Researcher: One methionine stands out on this target, a greasy side chain on a surface otherwise rich in arginine, lysine, histidine and serine. The target is a DUF5329 domain-containing protein from Cellvibrionaceae, and the binder is an 88-residue minibinder. These are the sequences we begin from.
Target: MLVSSHAATAADQQTEAEREIQYLITFVADSGASFVRNGTAHDAKEAAGHLAMKYRNASRYAKTADDFIDNLASKSSITRRLYTVTTADGRELTASEWLHSALDEYRQSVSASSP
Starting binder, the first parent sequence: MSREENREIARLIRQLIDLVKDDGDVDPEIIEIIERLLRKARGNSELVNFLRDFYSFIIRARRRRELNKAQLRRFERRLREFLRELEQ

Here is the predicted structure of the unmutated complex.
């Protein structure tokens, strides 16, 4: 059992995914960004609320934070239109690119604080 | 037809309702849920016909990359009517 501390259990992975997904929702809520879905712009708090609703209702498709971004936060499943974001400083990019970058930065910060 | 089958159909209809509210921004599995419902609802021709119409609506929205929100709300309303009937 000496190696089991390196092999995350299914429960440990679920908890880590929940932490990372909650980080992403809070990141969106606090961003000041504008989120566009199916041609309609939503402010940062509306967008965060929408993502939280999707996680609550479809969490089985979000076993990791990466899955959450790819399966729930990247595009409309009806129209296939990508979600886009305009950041507070005016940069325009896809929601997928933006959220994956935020997740990478979070993971790096967690690793750096644990030497 | 069985009570157990009706409960399963109702559960899947609730999943569809949850996925289509909030302006119809549903996740990729909506087609899989409709297909599963079609298999389970074979004895209910009214539900089968509705599910085929809904499937066609989603396919058209994907091809056109546009969503008729009024029509989606009508589909949602019909799903709720089927759910009530199944829960009697």
């Amino acid at each position: 059992m000496l190696v089991s501390s390196h092999a995350a259990t299914a429960a440990d992975q679920q908890t880590e995914a929940e932490r990372e997904i909650q980080y992403l929702i809070t990141f969106v809520a606090d961003s000041g960004a504008s989120f566009v879905r199916n041609g309609t712009a939503h402010d940062a708090k509306e967008a965060a609320g929408h993502l939280a609703m999707k996680y609550r209702n479809a969490s089985r498709y979000a076993k990791t934070a990466d899955d959450f971004i790819d399966n729930l936060a990247s595009k409309s499943s009806i129209t296939r239109r990508l979600y886009t974001v305009t950041t507070a400083d005016g940069r325009e990019l896809t929601a997928s690119e933006w959220l994956h970058s935020a997740l990478d930065e979070y993971r790096q910060s967690v690793s750096a604080s644990s030497p | 037809m069985s009570r157990e089958e009706n409960r399963e159909i109702a559960r899947l209809i609730r999943q569809l309702i949850d996925l289509v509210k909030d302006d119809g921004d549903v996740d990729p599995e909506i087609i899989e849920i409709i297909e599963r419902l079609l298999r389970k609802a074979r004895g209910n021709s009214e539900l089968v016909n509705f599910l085929r119409d809904f499937y066609s609506f989603i396919i058209r929205a994907r091809r056109r990359r546009e969503l008729n929100k009024a029509q989606l709300r009508r589909f949602e309303r019909r799903l709720r009517e089927f759910l009530r009937e199944l829960e009697q």
What does the binder do around that methionine?

Modeller: It is Met53 of the target, on a helix, and the binder's Asp22 packs against it from a loop. In the same loop, the binder's Asp25 pairs its negative charge with target Arg37 and also contacts His50 and Tyr83. Further along, the binder's Arg62 reaches the target loop at Ser77 and Ile78. Every structure and every binding outcome we discuss is computed; none is measured.

Researcher: The first step makes two substitutions in a binder loop, R65N and L67N. Arg65 packs on target Arg81, and Leu67 lightly touches Asn38, Ile78 and Thr79. How does the pair do?

Modeller: Worse, by prediction, so the parent sequence stays. The model gives no reliable placement for either asparagine, so only the old contacts can be read. One likely factor is that polar Asn67 suits the neighbourhood of Ile78 less well than leucine, but the two substitutions can't be separated.

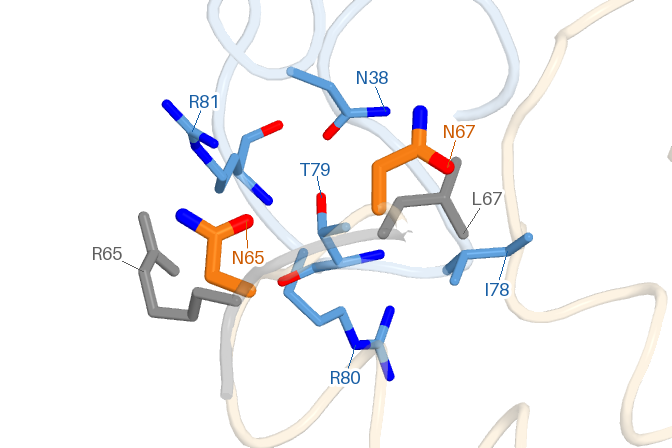
R65N and L67N, with the old side chains in gray, the new ones in orange and target residues Asn38, Ile78, Thr79, Arg80 and Arg81 in blue. Here and below, any dashes link polar atoms that lie close in one sampled model; the description keeps to bonds found in a majority of the models.

Researcher: The next step changes four residues together: D25T in the loop, A61Y and R62Q on helix 3, and R65Y just after it. Is that an upgrade?

Modeller: No, it's a predicted downgrade, and the parent sequence is unchanged. Asp25 gives up its salt bridge to target Arg37, since threonine has no charge. Arg62 had hydrogen-bonded to the backbone of target Ser77, Arg65 had packed on Arg81, and Ala61 had only grazed Ile78 and Thr79. The new contacts can't be read with confidence. Losing the acid may matter, but nothing here isolates it.

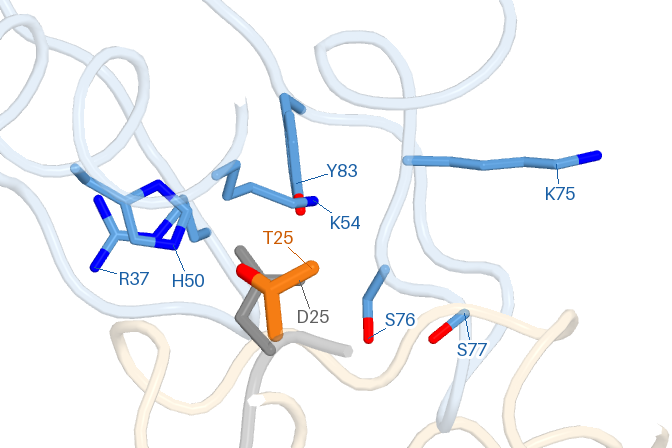
The D25T substitution from the four-residue variant, near target residues Arg37, His50, Lys54, Lys75, Ser76, Ser77 and Tyr83.

Researcher: Now a charge reversal at the start of helix 4, K69E. Lys69 sits lightly against target Thr40. Will the target be bound less tightly?

Modeller: Yes, less tightly, according to the model, and the parent sequence stays. The contacts don't explain it: Lys69 makes only that slight touch, and no dependable pose shows what Glu69 does. With so much positive charge on the target, an acid might even have looked attractive.

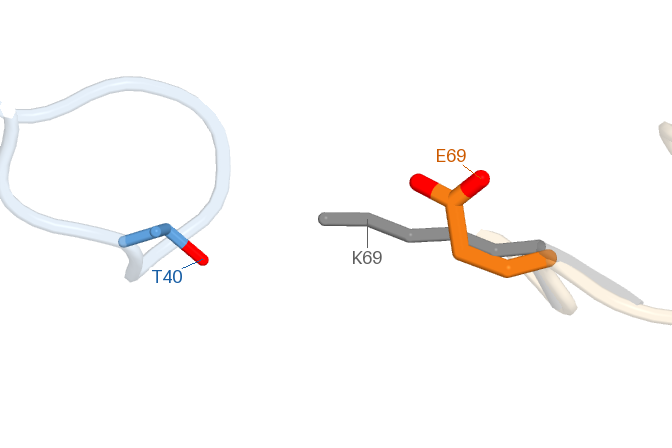
The K69E substitution beside target residue Thr40.

Researcher: Back to the loop aspartate, with D25E alone. The charge is kept and the side chain grows longer. What's the verdict?

Modeller: Unfavourable; predicted binding goes down, and the parent sequence holds. Asp25 bridges to target Arg37, packs on His50 and Tyr83, and hydrogen-bonds to Tyr83. Where Glu25 would settle is uncertain. The charge is the same, so the extra length is the likely problem in a spot with several close neighbours.

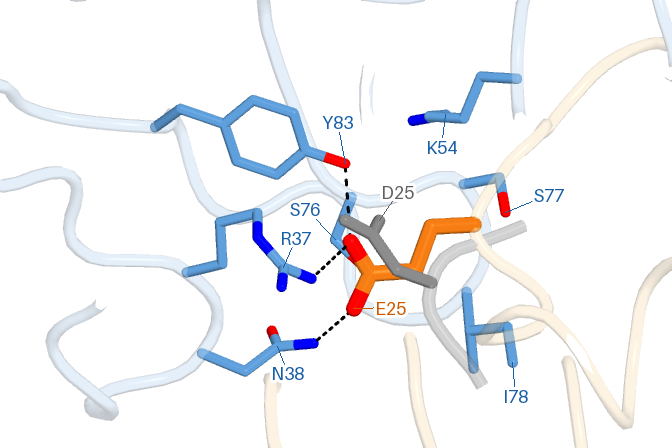
The D25E substitution among target residues Arg37, Asn38, Lys54, Ser76, Ser77, Ile78 and Tyr83.

Researcher: Next, L67T by itself, at the loop position that brushes target Asn38, Ile78 and Thr79. Up, down or flat?

Modeller: Down, the model predicts, with no change to the parent sequence. The variant's contacts aren't resolved well enough to interpret. Threonine is smaller and more polar than leucine, so it probably offers less to target Ile78.

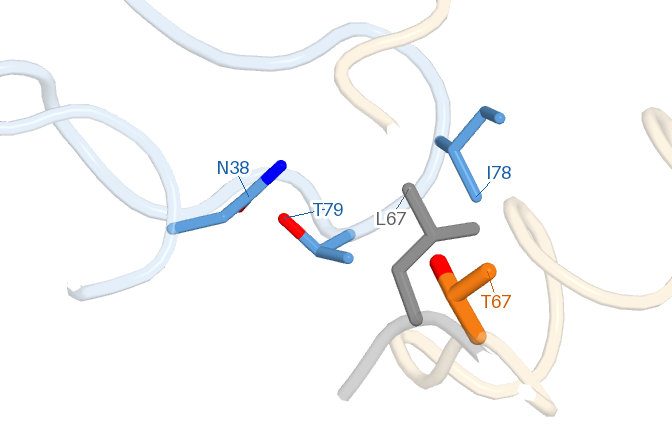
The L67T substitution near target residues Asn38, Ile78 and Thr79.

Researcher: Then R62W on helix 3. Arg62 hydrogen-bonds to the backbone of target Ser77 and packs on Ile78, but its positive charge lies close to that of target Arg80. How does tryptophan compare?

Modeller: A tie, as predicted, so the parent sequence is kept. Trp62 packs on both Ile78 and Arg80, but the hydrogen bond to Ser77 is gone. The whole pose shifts: the binder's Asp27 and Glu32 gain salt bridges to target Lys54 and Arg60, while Asp27 loses its backbone hydrogen bond to Ser77. These gains and losses may roughly cancel.

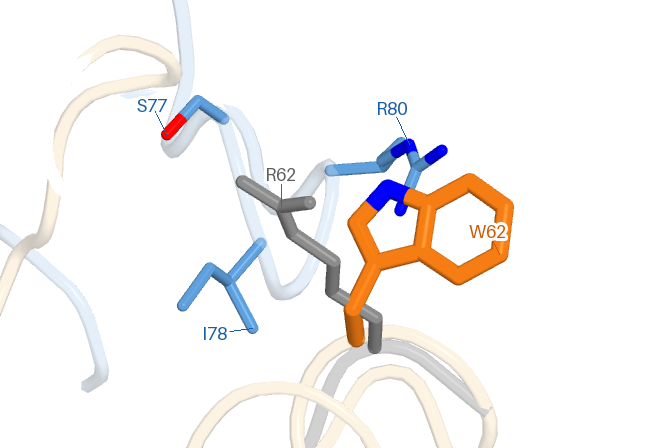
The R62W substitution beside target residues Ser77, Ile78 and Arg80.

Researcher: The following step pairs D27Y with P28I at the start of helix 2. The backbone of Asp27 hydrogen-bonds to target Ser77, and Pro28 lightly touches Asn71 and Ser77. Is this an upgrade over the parent sequence?

Modeller: Yes, a predicted upgrade, and the double variant becomes the new parent sequence. Tyr27 keeps the backbone hydrogen bond and adds side-chain packing on target Ser77 and Ile78. Ile28 makes only slight contact, now with Arg60 and Tyr61. Elsewhere, the binder's Gln15 gains a hydrogen bond to Asn57, and Leu19 now packs on Met53. The larger tyrosine surface probably helps, though the pair was never split.

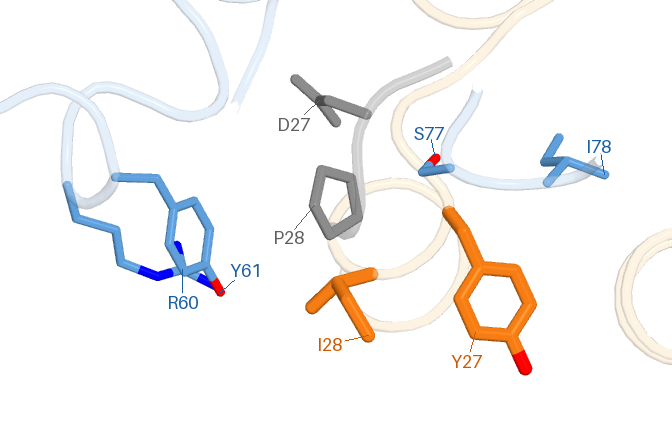
The D27Y and P28I substitutions near target residues Arg60, Tyr61, Ser77 and Ile78.

Researcher: On this new parent, R62Y puts a different aromatic residue at position 62. Does the target end up bound less tightly?

Modeller: No, about equally tightly in the prediction, so the parent sequence stays. Tyr62 packs on target Ile78 and Arg80 and hydrogen-bonds to Arg80 through both backbone and side chain. In exchange, the Ser77 hydrogen bond goes, and so does the packing of the binder's Leu19 on Met53. That distant loss may offset the local gain.

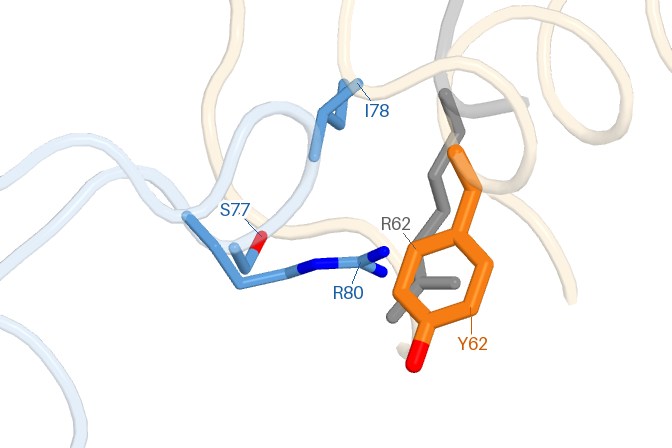
The R62Y substitution on the D27Y, P28I background, with target residues Ser77, Ile78 and Arg80.

Researcher: D25N comes next, nearly the same size as aspartate but uncharged. In the current parent, Asp25 hydrogen-bonds to target Ser76, Ser77 and Tyr83, and its backbone also bonds to Lys54 and Ser77. Your verdict?

Modeller: Strongly unfavourable; predicted binding drops by a large margin, and the parent sequence remains. No trustworthy pose shows which bonds Asn25 could keep. Since size barely changes, the missing negative charge is the likely culprit, on a surface with Arg37 and Lys54 close by.

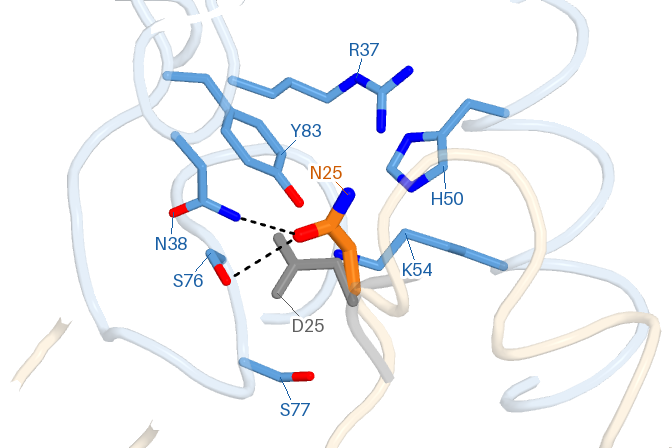
The D25N substitution near target residues Arg37, Asn38, His50, Lys54, Ser76, Ser77 and Tyr83.

Researcher: R62S shrinks position 62 to a small polar residue. Which way does binding move?

Modeller: Down, by prediction, and the parent sequence is retained. Ser62 has only a faint touch on target Ile78 where Arg62 had packing and a hydrogen bond to the Ser77 backbone. The binder's Gln15 also loses its bond to Asn57. Serine is probably too small to fill this position.

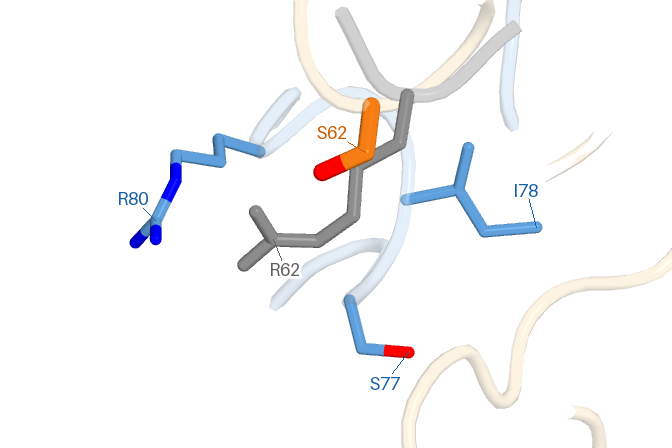
The R62S substitution beside target residues Ser77, Ile78 and Arg80.

Researcher: Now D22Q, in the loop after helix 1. Asp22 currently lies loosely against target Arg37, His42, Glu46 and His50. How would you tag it?

Modeller: Worse, in the model's ranking, so the parent sequence stands. This is a useful caution, because Gln22 packs more firmly, on target His50 and Met53. The binder's Gln15 loses its hydrogen bond to Asn57, and the negative charge near Arg37 disappears. That lost charge may outweigh the added packing.

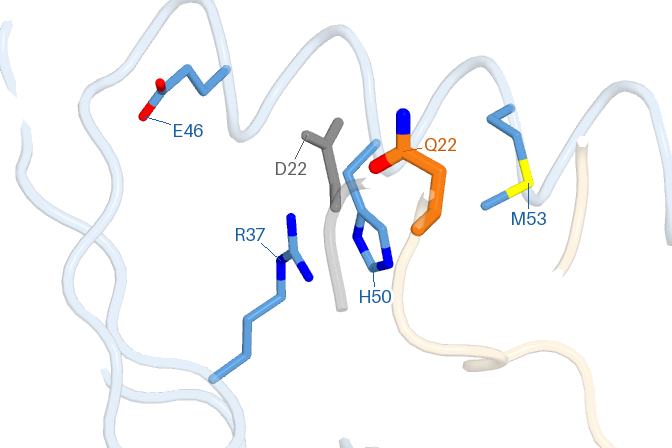
The D22Q substitution near target residues Arg37, Glu46, His50 and Met53.

Researcher: L19I is a subtle one on helix 1: same atoms, different branching. Leu19 packs on target Met53 and Asn57. Is it an upgrade?

Modeller: Yes, the model calls it an upgrade, and L19I joins the parent sequence. Ile19 packs on the same two target residues, so its own contacts don't explain the gain. Nearby, the backbone of the binder's Asp22 now bonds to His50 and Asp23 forms a salt bridge with Arg37, while Asp25 no longer packs on Tyr83. The change in shape may let the neighbouring loop settle better.

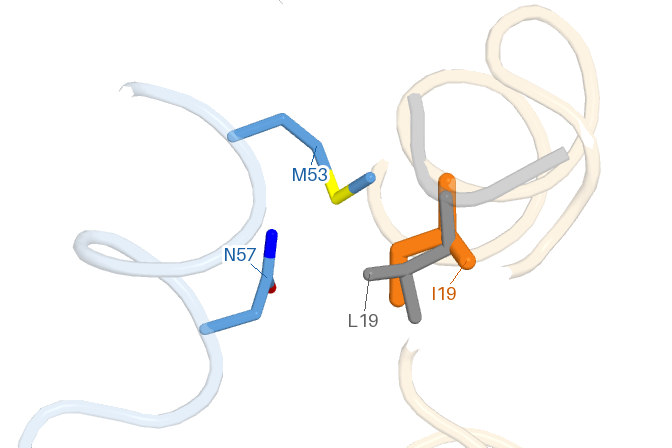
The L19I substitution against target residues Met53 and Asn57.

Researcher: Next, D18A on helix 1 together with R62E on helix 3. Asp18 holds a salt bridge to target Arg56. Is the target bound less tightly?

Modeller: Yes, far less tightly, as predicted, and the parent sequence is kept. Glu62 does form a salt bridge with target Arg80, but Ala18 has no steady contact. The binder's Asp22 loses its salt bridge to Arg37 and its backbone bond to His50, and Asp25 loses a bond to the Ile78 backbone. One new charge pair probably can't repay all that, though the share due to each substitution is unknown.

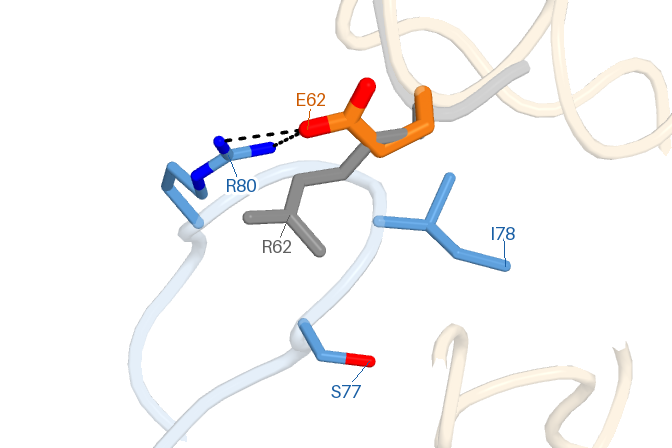
The R62E substitution from the D18A, R62E variant, with target residues Ser77, Ile78 and Arg80.

Researcher: Then E32D on helix 2 with R62F on helix 3. Glu32 has a salt bridge to target Arg60. What's the verdict?

Modeller: Neutral; predicted binding is flat, and the parent sequence doesn't change. Phe62 packs on Ile78 and Arg80, and its backbone bonds to Arg80. Asp32, one carbon shorter, loses steady contact with the target. A gain at 62 may be masking a loss at 32, but the pair can't tell us.

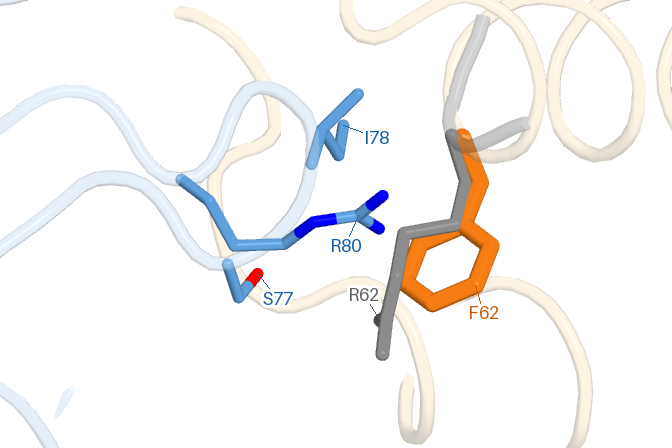
The R62F substitution from the E32D, R62F variant, near target residues Ser77, Ile78 and Arg80.

Researcher: R62Y returns, this time on the parent that carries Ile19. Up, down or flat?

Modeller: Up, the model predicts, and Tyr62 enters the parent sequence. It packs on target Ile78 and Arg80, with a backbone hydrogen bond to Arg80, and removes the like charge that Arg62 held near Arg80. In the earlier attempt, packing on Met53 was lost; no such loss appears now. That may be why the same substitution fares differently here.

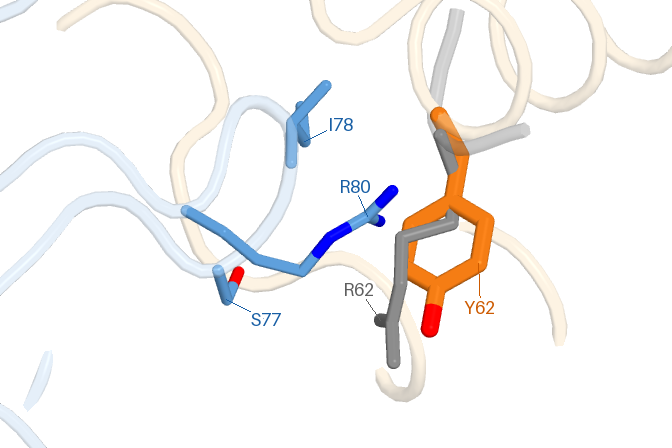
The R62Y substitution on the background carrying L19I, with target residues Ser77, Ile78 and Arg80.

Researcher: A four-part step follows: M1P at the start of the chain, V26L in the loop, E29V on helix 2 and L67I in the later loop. How does it rank?

Modeller: Better, by prediction, and all four substitutions are carried forward. Leu26 keeps Val26's packing on target Met53 and Lys54 and adds Ala58. Ile67 packs on Ile78 and Thr79, which Leu67 only grazed. Val29 gives up Glu29's salt bridge to Arg60, and residue 1 has no steady contact before or after. The binder's Asp25 also gains a salt bridge to Lys54, while Asp22 leaves Met53 and His50. Added hydrophobic contact is a plausible reason, but no single change can take the credit.

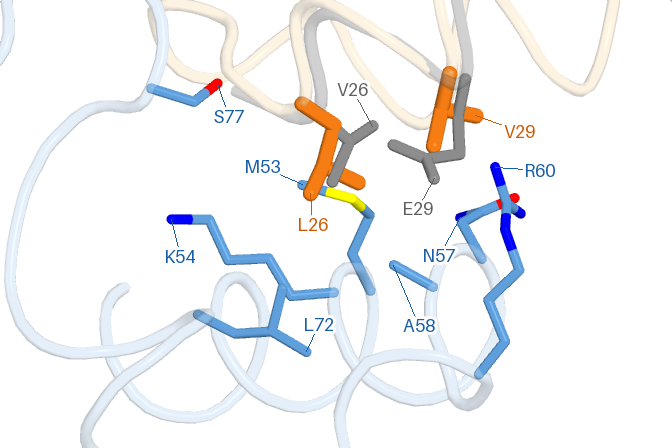
The V26L and E29V substitutions near target residues Met53, Lys54, Asn57, Ala58, Arg60, Leu72 and Ser77.

Researcher: And V29Y, on helix 2? Val29 just touches target Asn57, Ala58 and Arg60. Is tyrosine an upgrade?

Modeller: No, it's a steep predicted downgrade, and the parent sequence stays. Tyr29 packs on Ala58, Arg60 and Tyr61, and the binder's Tyr62 gains packing on Ile78, yet Ile19 loses its packing on Met53. The bulky ring may disturb that neighbouring contact, though the contacts alone don't account for so large a fall.

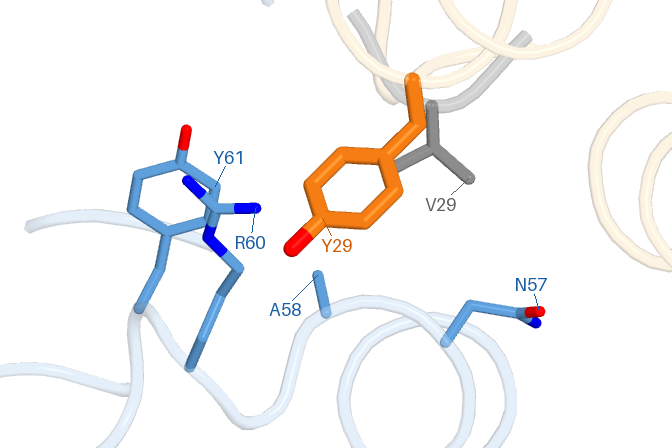
The V29Y substitution beside target residues Asn57, Ala58, Arg60 and Tyr61.

Researcher: Which sequence is the overall best, then?

Modeller: The parent sequence as it stood before V29Y, carrying M1P, L19I, V26L, D27Y, P28I, E29V, R62Y and L67I. It is predicted to bind far better than the starting design.
Best design: PSREENREIARLIRQLIDIVKDDGDLYIVIIEIIERLLRKARGNSELVNFLRDFYSFIIRAYRRREINKAQLRRFERRLREFLRELEQ

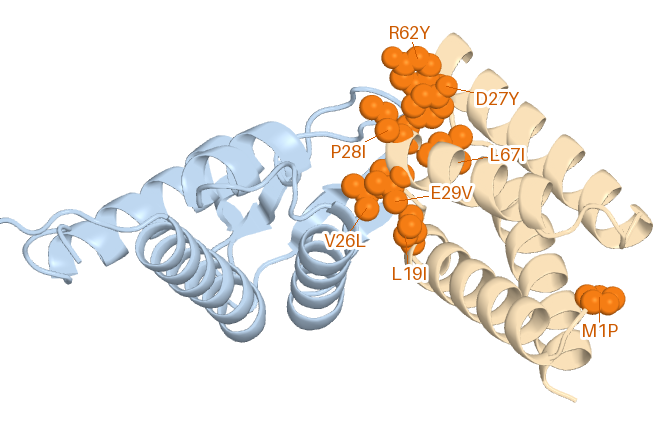
The whole complex, with the target in pale blue, the binder in pale orange and the side chains that differ from the start as orange spheres.

Researcher: So what does this target want from a binder?

Modeller: The predictions favor a compact acid at 25, near target Arg37, Lys54 and the serine loop. Glutamate and asparagine both fall there, so charge and length each seem to count. An acid is also favored at 22, and Asp18 pairs with Arg56, though its removal was tested only alongside R62E.

Against Met53, isoleucine at 19 is favored, with Leu26 beside it as part of a winning group. Tyr27 covers Ser77, but its benefit is shared with P28I. At 62, a broad aromatic residue suits Ile78 and Arg80: tryptophan holds level, and tyrosine gains once Ile19 is in place. Serine is too little there.

Position 67 favors a hydrophobic side chain near Ile78 and Thr79; threonine falls, and isoleucine arrives within a successful group. Lysine is preferred to glutamate at 69, where it bonds to Thr40 and the Asn38 backbone in the best model.

What to avoid is losing the acid at 25, putting a bulky ring at 29, and trusting a new contact on its own. Gln22, Glu62 and Tyr29 all gain contacts in variants predicted to bind worse.